Designing a minibinder for a nuclear transport factor 2 family protein

How can a small helical protein cover exposed nonpolar side chains while accommodating the charges beside them? That is the problem posed by this site on a nuclear transport factor 2 family protein from Mycobacteriales, where loops bearing leucines, prolines and glutamates run alongside several strands. All structures and binding effects here are model predictions, and experiments could disagree.

Target sequence: MNTDDSRVSWAPGSEEVRRAFTVFIDALNSGESQTIEALSCELAPSLPPEPGTTTVVDVRAITIEGANARVDAQTFHSAPGESASDAERINSGWNFVREAGAWKYCPLMWERGGAG

Starting binder, 71 residues: NKLSKYEFRQYLKNLIPLSMMLPDSSPEKREKIFKMIENALKVMGMSPEEFIKVMRKQAPEYVKYLEEYFN

Co-folded model of the target and the binder:
């Protein structure tokens, strides 16, 4: 009765990951480097914030495996002065790891294809 | 199993600064960084030699750490 795939995004763990994703996107758009770093895992590289705005069009799936999570989302990025209607929509995964009691953005953490 | 063009660029964009963390990292943290680099390169289908060539152009002072590990 309770293992329906359509309900994965409603699980309590999924809600926490979705919030972490939203908060991280807000940090990216603010350009606040200290906030971005605080929301990122130990192994996340320090990247300068890219000018412009990342917009989330849709969150298609949230997958959680233990201390690892992946948000599959459709987004677009609008450079300064660029019309949002001209921006290309991109489907990609945003990887999170559980560190110190919180979901942290961790771009290279999620591994597909097994133990190799 | 192939990364999209966007995903490939994101992997590469993150690999370079990840490698630049090596000099300031403890031996334990370096081990984790190298394992993450190895996994990312396998996912990208990029050899260590190809990645070292990229690093030689973009961040040559960090190449020695990669050569020591991948030799």
């Amino acid at each position: 009765m309770n293992t329906d795939d359509s309900r994965v995004s409603w699980a309590p763990g999924s809600e926490e990951v979705r919030r972490a994703f939203t908060v991280f996107i807000d940090a990216l758009n603010s350009g606040e480097s200290q906030t971005i770093e605080a929301l990122s895992c130990e192994l996340a590289p320090s990247l300068p914030p890219e000018p412009g705005t990342t917009t989330v069009v849709d969150v298609r799936a949230i997958t959680i495996e233990g201390a690892n999570a992946r948000v599959d989302a459709q987004t677009f990025h609008s450079a300064p002065g660029e019309s949002a209607s001209d921006a290309e929509r991109i489907n990609s995964g945003w990887n999170f790891v559980r560190e110190a009691g919180a979901w942290k953005y961790c771009p290279l953490m999620w591994e597909r294809g097994g133990a190799g | 199993n192939k990364l999209s063009k966007y995903e490939f660029r994101q992997y590469l964009k993150n690999l370079i600064p990840l490698s630049m963390m090596l000099p300031d990292s403890s031996p334990e943290k370096r081990e984790k960084i190298f394992k993450m680099i190895e996994n990312a390169l396998k996912v990208m289908g990029m050899s260590p030699e190809e990645f070292i060539k990229v690093m030689r152009k973009q961040a040559p002072e960090y190449v020695k750490y990669l050569e020591e590990y991948f030799n």

Every swap is made in the binder and judged against the running best, initially the starting design.

Trial 1. In the binder's first helix, Asn14 rests on target Pro107 and Leu108, Pro17 on target Pro45 and Leu47, and Met21 on target Leu43. Does N14E/P17E/M21N weaken or strengthen the grip? Prediction: It weakens it greatly, and no reliable bound arrangement emerges. Charged and polar groups probably suit this nonpolar surface poorly, though no single swap can be blamed.

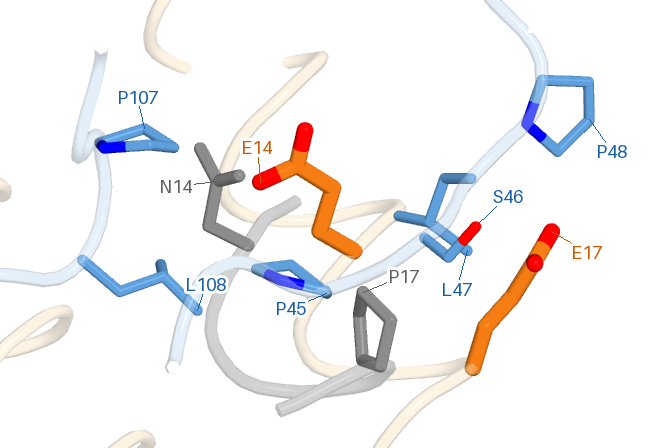
N14E and P17E near target Pro45, Leu47, Pro107 and Leu108, with old side chains gray, new ones orange and target residues blue. Only one of the repeated predictions is pictured each time, with dashes for its possible hydrogen bonds; only those that persist from model to model count as bonds in the text.

Trial 2. Binder Leu15, in the same helix, lies against target Leu108. Does L15R qualify as an improvement? Prediction: It does not; binding falls sharply. The model cannot place the binder with confidence, plausibly because a charge is costly to bury where leucine meets leucine.

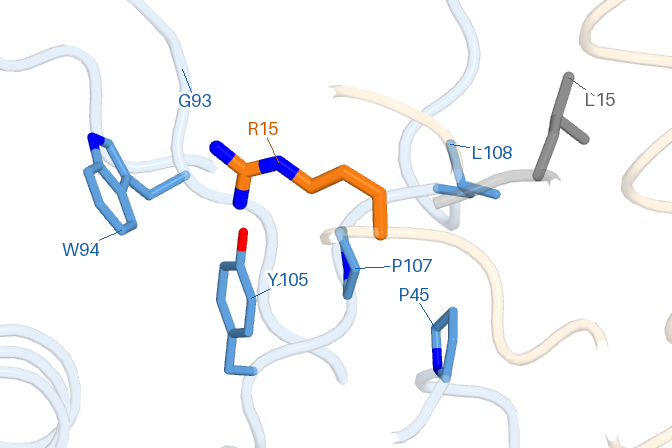
L15R laid onto the earlier design's pose, near target Pro45, Trp94, Pro107 and Leu108.

Trial 3. Binder Pro17 sits against target Pro45 and Leu47. Would P17G make the binder better? Prediction: Probably, yes, and it becomes the running best. Gly17 only grazes those residues, but binder Leu18 now reaches target Pro45 and binder Ala40 meets target Leu108, while binder Lys29 leaves target Glu42. Removing the ring may let neighbouring side chains settle closer.

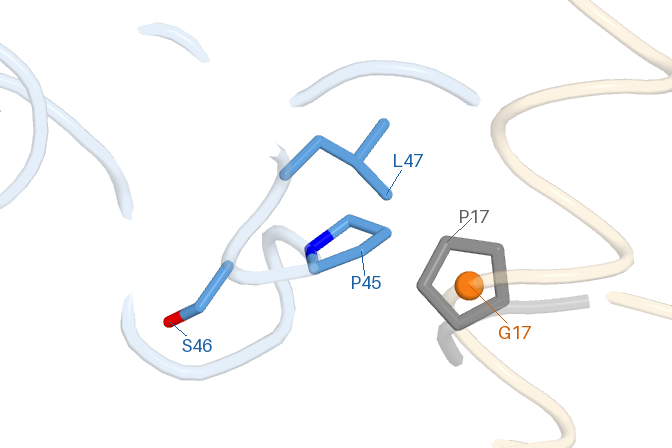
P17G beside target Pro45, Ser46 and Leu47.

Trial 4. Binder Tyr6, early in the first helix, covers the target's strand residues Ile90 and Ser92. Is Y6Q affinity-enhancing, affinity-reducing or neutral? Prediction: Affinity-reducing. Gln6 keeps only Ile90, while binder Glu7 loses target Ser92 and binder Met21 loses target Pro45. A broad aromatic ring likely covers the strand better than a flexible amide.

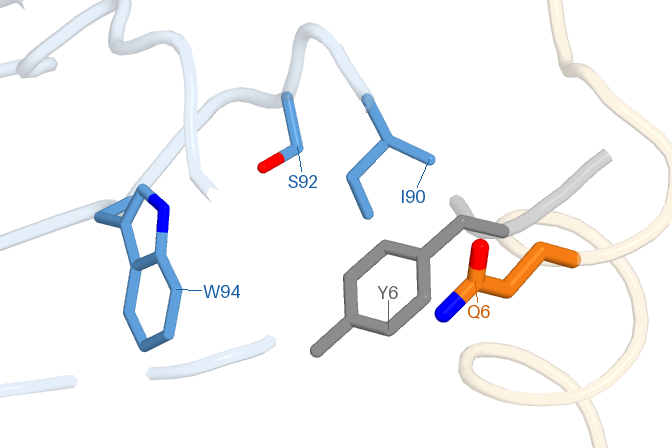
Y6Q near target Ile90, Ser92 and Trp94.

Trial 5. Binder Asn14 touches target Pro107 and Leu108. Would N14S make this a poorer binder? Prediction: Yes, a much poorer one. Ser14 holds Leu108 but loses Pro107, and a new contact between binder Val43 and target Glu111 does not compensate. Serine is probably too short to fill this space.

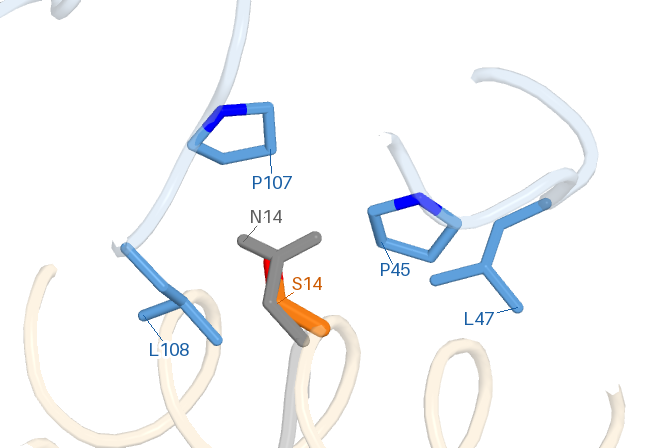
N14S among target Pro45, Leu47, Pro107 and Leu108.

Trial 6. Binder Tyr6 contacts target Ile90 and Ser92, binder Glu7 also meets Ser92, and binder Tyr11 lies on target Leu108. Does Y6V/E7M/Y11D gain or lose affinity? Prediction: It loses affinity. Val6 and Asp11 make no lasting contact, and Met7 merely brushes target Ile90 and Asn91. Losing the aromatic rings is a likely cause, but the swaps are not separated here.

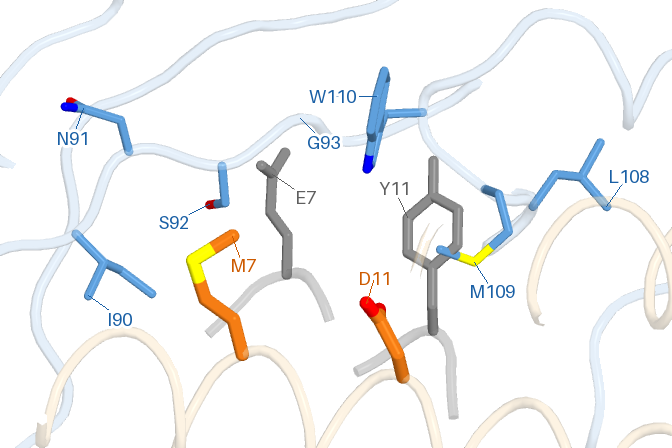
E7M and Y11D near target Ile90, Asn91, Ser92 and Leu108.

Trial 7. Binder Glu7 touches target Ser92, binder Asn14 meets target Pro107 and Leu108, and binder Leu15 shares Leu108. Does E7Q/N14L/L15F loosen or tighten the hold? Prediction: It loosens it. The binder shifts: Gln7 moves onto target Ile90, Leu14 adds target Pro45, and Phe15 finds no stable partner. Binder Tyr6 gains target Glu50 and His77, and binder Asn39 hydrogen-bonds to the backbone of target Leu108. These gains leave the decline unexplained, although the shift may signal a poorer fit.

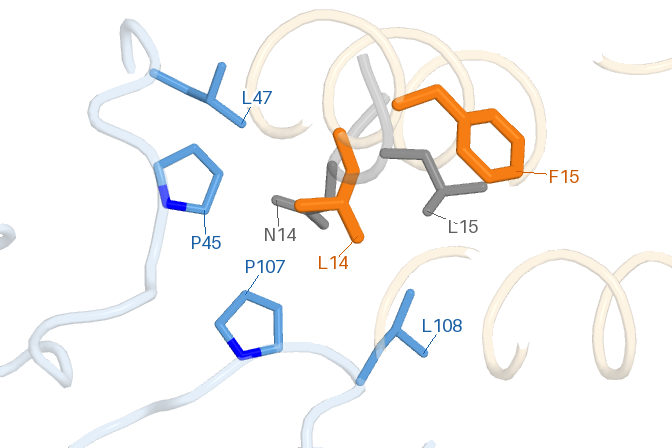
N14L and L15F near target Pro45, Leu47, Pro107 and Leu108.

Trial 8. Binder Gly17 sits just within reach of target Pro45 and Leu47. Does G17L earn a place as an improvement? Prediction: No; binding goes down. Leu17 rests on Pro45, but binder Leu18 loses that same residue. As with proline, bulk at position 17 seems to keep its neighbour off the target.

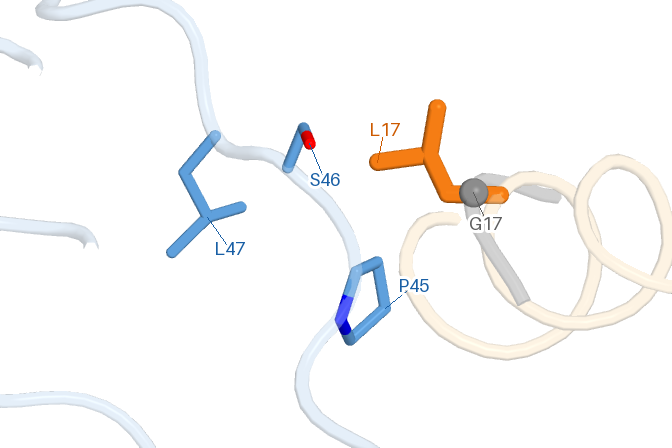
G17L beside target Pro45, Ser46 and Leu47.

Trial 9. Binder Lys13 touches target Leu47 and forms a salt bridge with target Glu50. Binder Asn14 meets target Pro107 and Leu108, and binder Leu18 target Pro45. Would K13R/N14L/L18W improve the binder? Prediction: Probably, yes, and all three swaps join the running best. Arg13 lies along target Glu50 and hydrogen-bonds to the backbone of target Pro48. Leu14 spans target Pro45 and Pro107, while Trp18 covers target Pro45 and Leu108 and hydrogen-bonds to the backbone of target Leu43. Binder Tyr6 gains target His77, binder Glu7 trades target Ser92 for Ile90, and binder Leu15 and Met36 release target Leu108. Nonpolar coverage paired with backbone hydrogen bonds plausibly explains the gain, which belongs to the set.

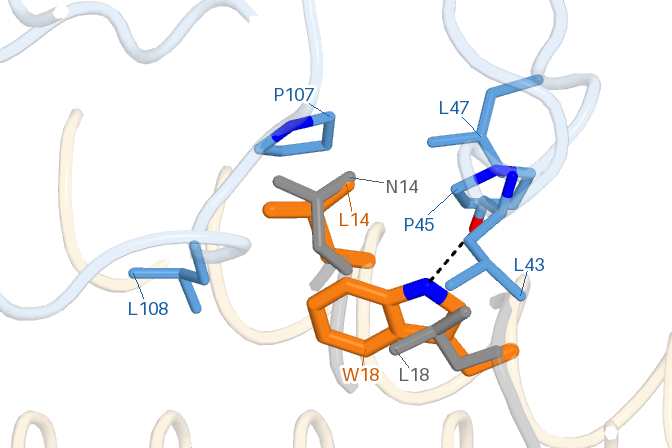
N14L and L18W among target Leu43, Pro45, Leu47, Pro107 and Leu108.

Trial 10. Binder Met20, in the first helix, has no persistent target contact. Does M20K enhance affinity, reduce it or leave it alone? Prediction: It enhances affinity and is carried into the running best. Lys20 also stays clear of the target, but binder Arg13 gains a salt bridge to target Glu50, binder Leu14 reaches target Leu47, and binder Met36 regains target Leu108. The effect looks indirect; positive charge may suit this acidic target.

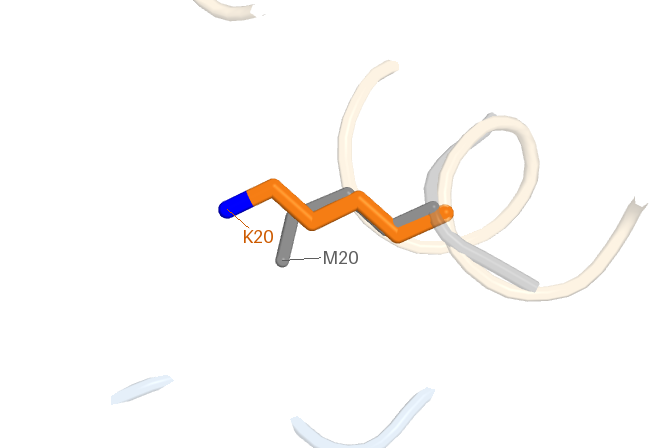
M20K, with no target residue near enough to be drawn.

Trial 11. Binder Ile33, in the second helix, skims target Leu43. With I33M, would binding be poorer? Prediction: Yes, poorer. Met33 likewise only skims Leu43, and binder Lys29 loses a salt bridge to target Glu42. Branched isoleucine may brace this helix in a way that flexible methionine cannot.

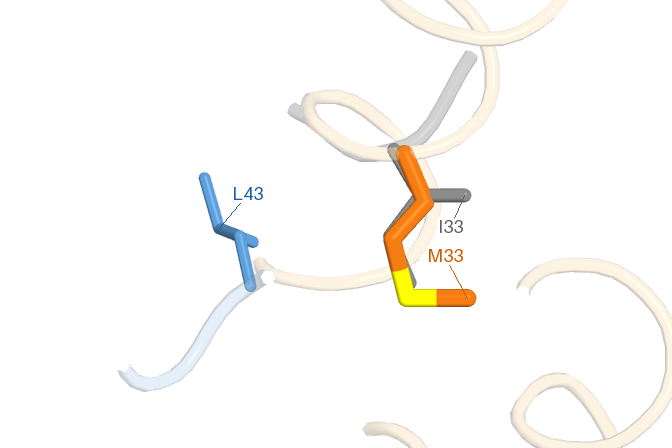
I33M beside target Leu43.

Trial 12. Binder Lys5 has no regular partner on the target, binder Tyr11 lies on target Leu108, and binder Lys32 on target Leu43. Is affinity gained or lost with K5D/Y11Q/K32I? Prediction: It is lost. Asp5 and Gln11 make no stable contact, while Ile32 keeps Leu43. Binder Leu14 also loses target Leu47, and binder Met36 target Met109. Removing the tyrosine or the positive charges could each contribute.

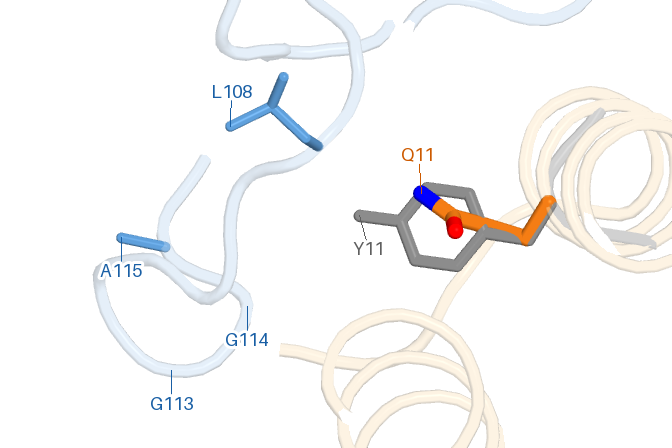
Y11Q near target Leu108, Gly113, Gly114 and Ala115.

Trial 13. Binder Asn39, in the second helix, lightly touches target Leu108. Does N39Q weaken or strengthen the grip? Prediction: Neither; it is essentially unchanged, and the running best keeps Asn39. Gln39 reaches target Met109 as binder Met36 lets go of it, so the longer amide seems simply to trade one contact for another.

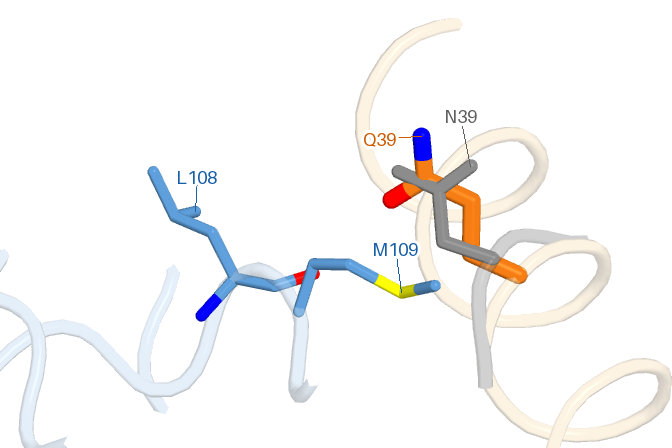
N39Q near target Leu108 and Met109.

Trial 14. Binder Trp18 covers target Pro45 and Leu108 and hydrogen-bonds to the backbone of target Leu43. Does W18A count as an improvement? Prediction: It does not; binding drops. Ala18 scarcely reaches Pro45, and binder Met21 loses target Ala44. This lone swap supports a role for the indole, whose broad face and NH group a methyl cannot replace.

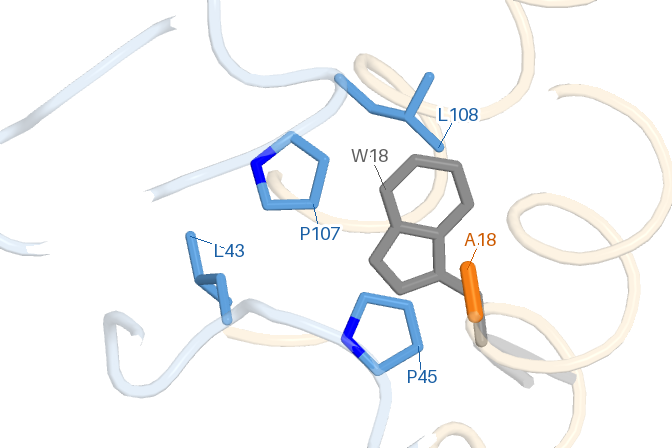
W18A among target Leu43, Pro45, Pro107 and Leu108.

Trial 15. Binder Glu7 leans on target Ile90. Would E7D make for a better binder? Prediction: Probably not; it looks far worse. Asp7 has no lasting contact, binder Trp18 loses target Leu108, and binder Met36 loses target Met109. The charge is the same, so shorter reach or aspartate's weaker preference for helices may be responsible.

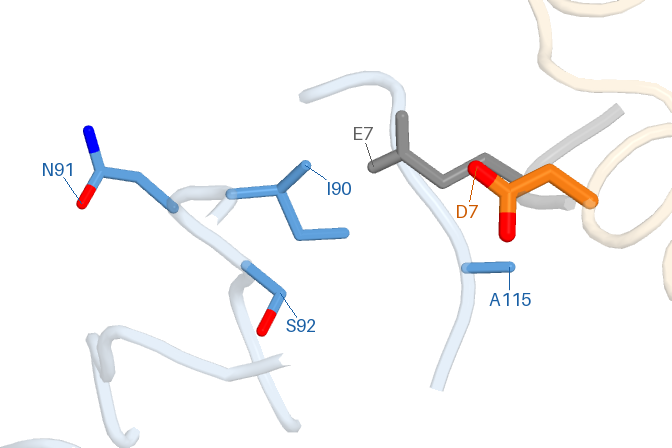
E7D near target Ile90, Asn91 and Ser92.

Trial 16. Binder Lys5 has no settled contact, while binder Arg9 and Arg13 form salt bridges with target Glu50. Arg13 also touches target Leu47 and hydrogen-bonds to the backbone of target Pro48. Is K5R/R9E/R13Q affinity-enhancing, affinity-reducing or neutral? Prediction: Strongly affinity-reducing. Arg5 and Glu9 hold nothing, Gln13 only brushes Leu47, and binder Leu14 loses Leu47. Stripping Glu50 of its positive partners and placing an acid nearby is the likely combined cause.

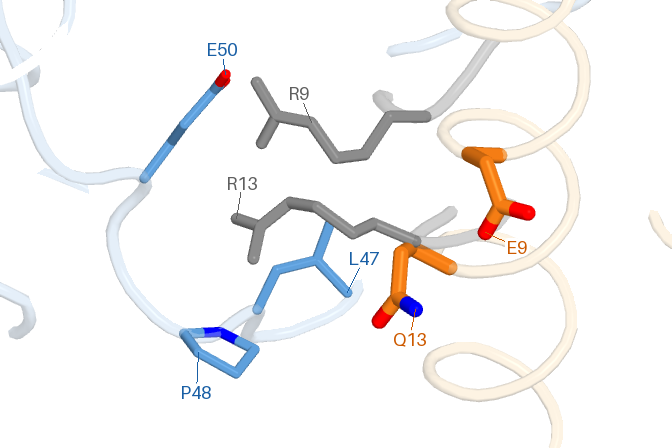
R13Q and R9E near target Leu47, Pro48 and Glu50.

Trial 17. Binder Ser4, in the loop before the first helix, grazes target Glu88 and Ile90. Would S4R leave the binder poorer? Prediction: Yes, poorer. Arg4 finds no steady partner, binder Tyr6 loses target His77, and binder Glu7 loses target Ile90. Serine often caps the start of a helix, so replacing it may unsettle this end.

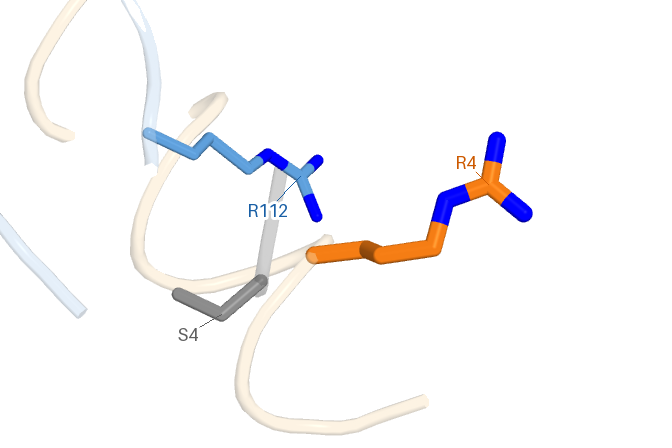
S4R near target Arg112, with the old binder laid onto the new pose.

Trial 18. Binder Glu7 rests against target Ile90. Does the E7R variant gain or lose affinity? Prediction: It loses affinity. Arg7 forms a salt bridge with target Glu111 in place of the Ile90 contact. An exposed ion pair, competing with water, may be worth less than the packing it replaces.

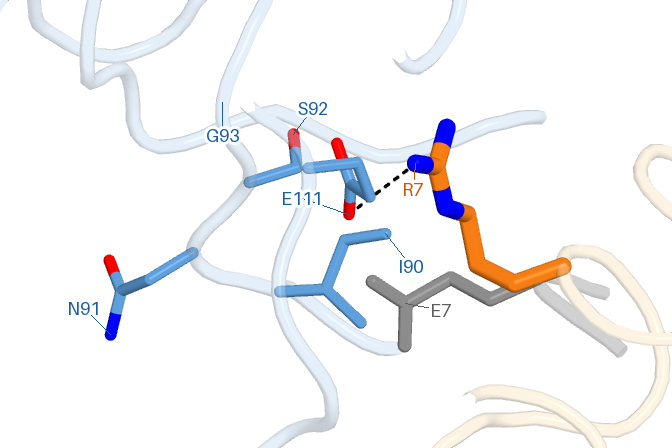
E7R near target Ile90, Asn91, Ser92 and Glu111.

The overall best design comes from trial 10 and carries K13R/N14L/P17G/L18W/M20K. It is predicted to bind far better than the start, with a confidently modelled interface.

Final binder: NKLSKYEFRQYLRLLIGWSKMLPDSSPEKREKIFKMIENALKVMGMSPEEFIKVMRKQAPEYVKYLEEYFN

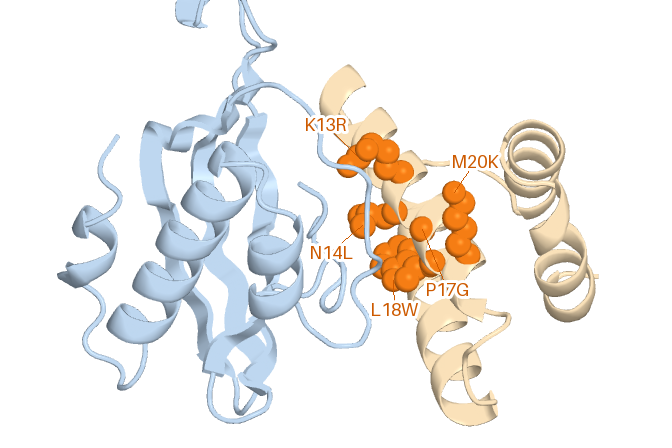
The final complex, with the target pale blue, the binder pale orange and side chains that differ from the start as orange spheres.

What does this target want from a binder? The predictions favor a nonpolar centre, with binder Leu14 and Trp18 covering target Pro45, Leu47, Pro107 and Leu108 between them, and the indole bonding to the backbone of target Leu43. Binder Tyr11, Met21 and Met36 extend that coverage, and glycine at 17 appears to give it room. At the edges, they favor an aromatic Tyr6 and a full-length Glu7 against target Ile90, with binder Arg9 and Arg13 pairing with target Glu50 and binder Lys29 with target Glu42. Away from close contact, they prefer Ser4, Lys20 and Ile33 in the binder.

The models argue against arginine at binder position 15, bulk at 17, small side chains at 14 or 18, and leaving target Glu50 without positive partners. A new contact or salt bridge is no guarantee of better predicted binding when it displaces existing packing.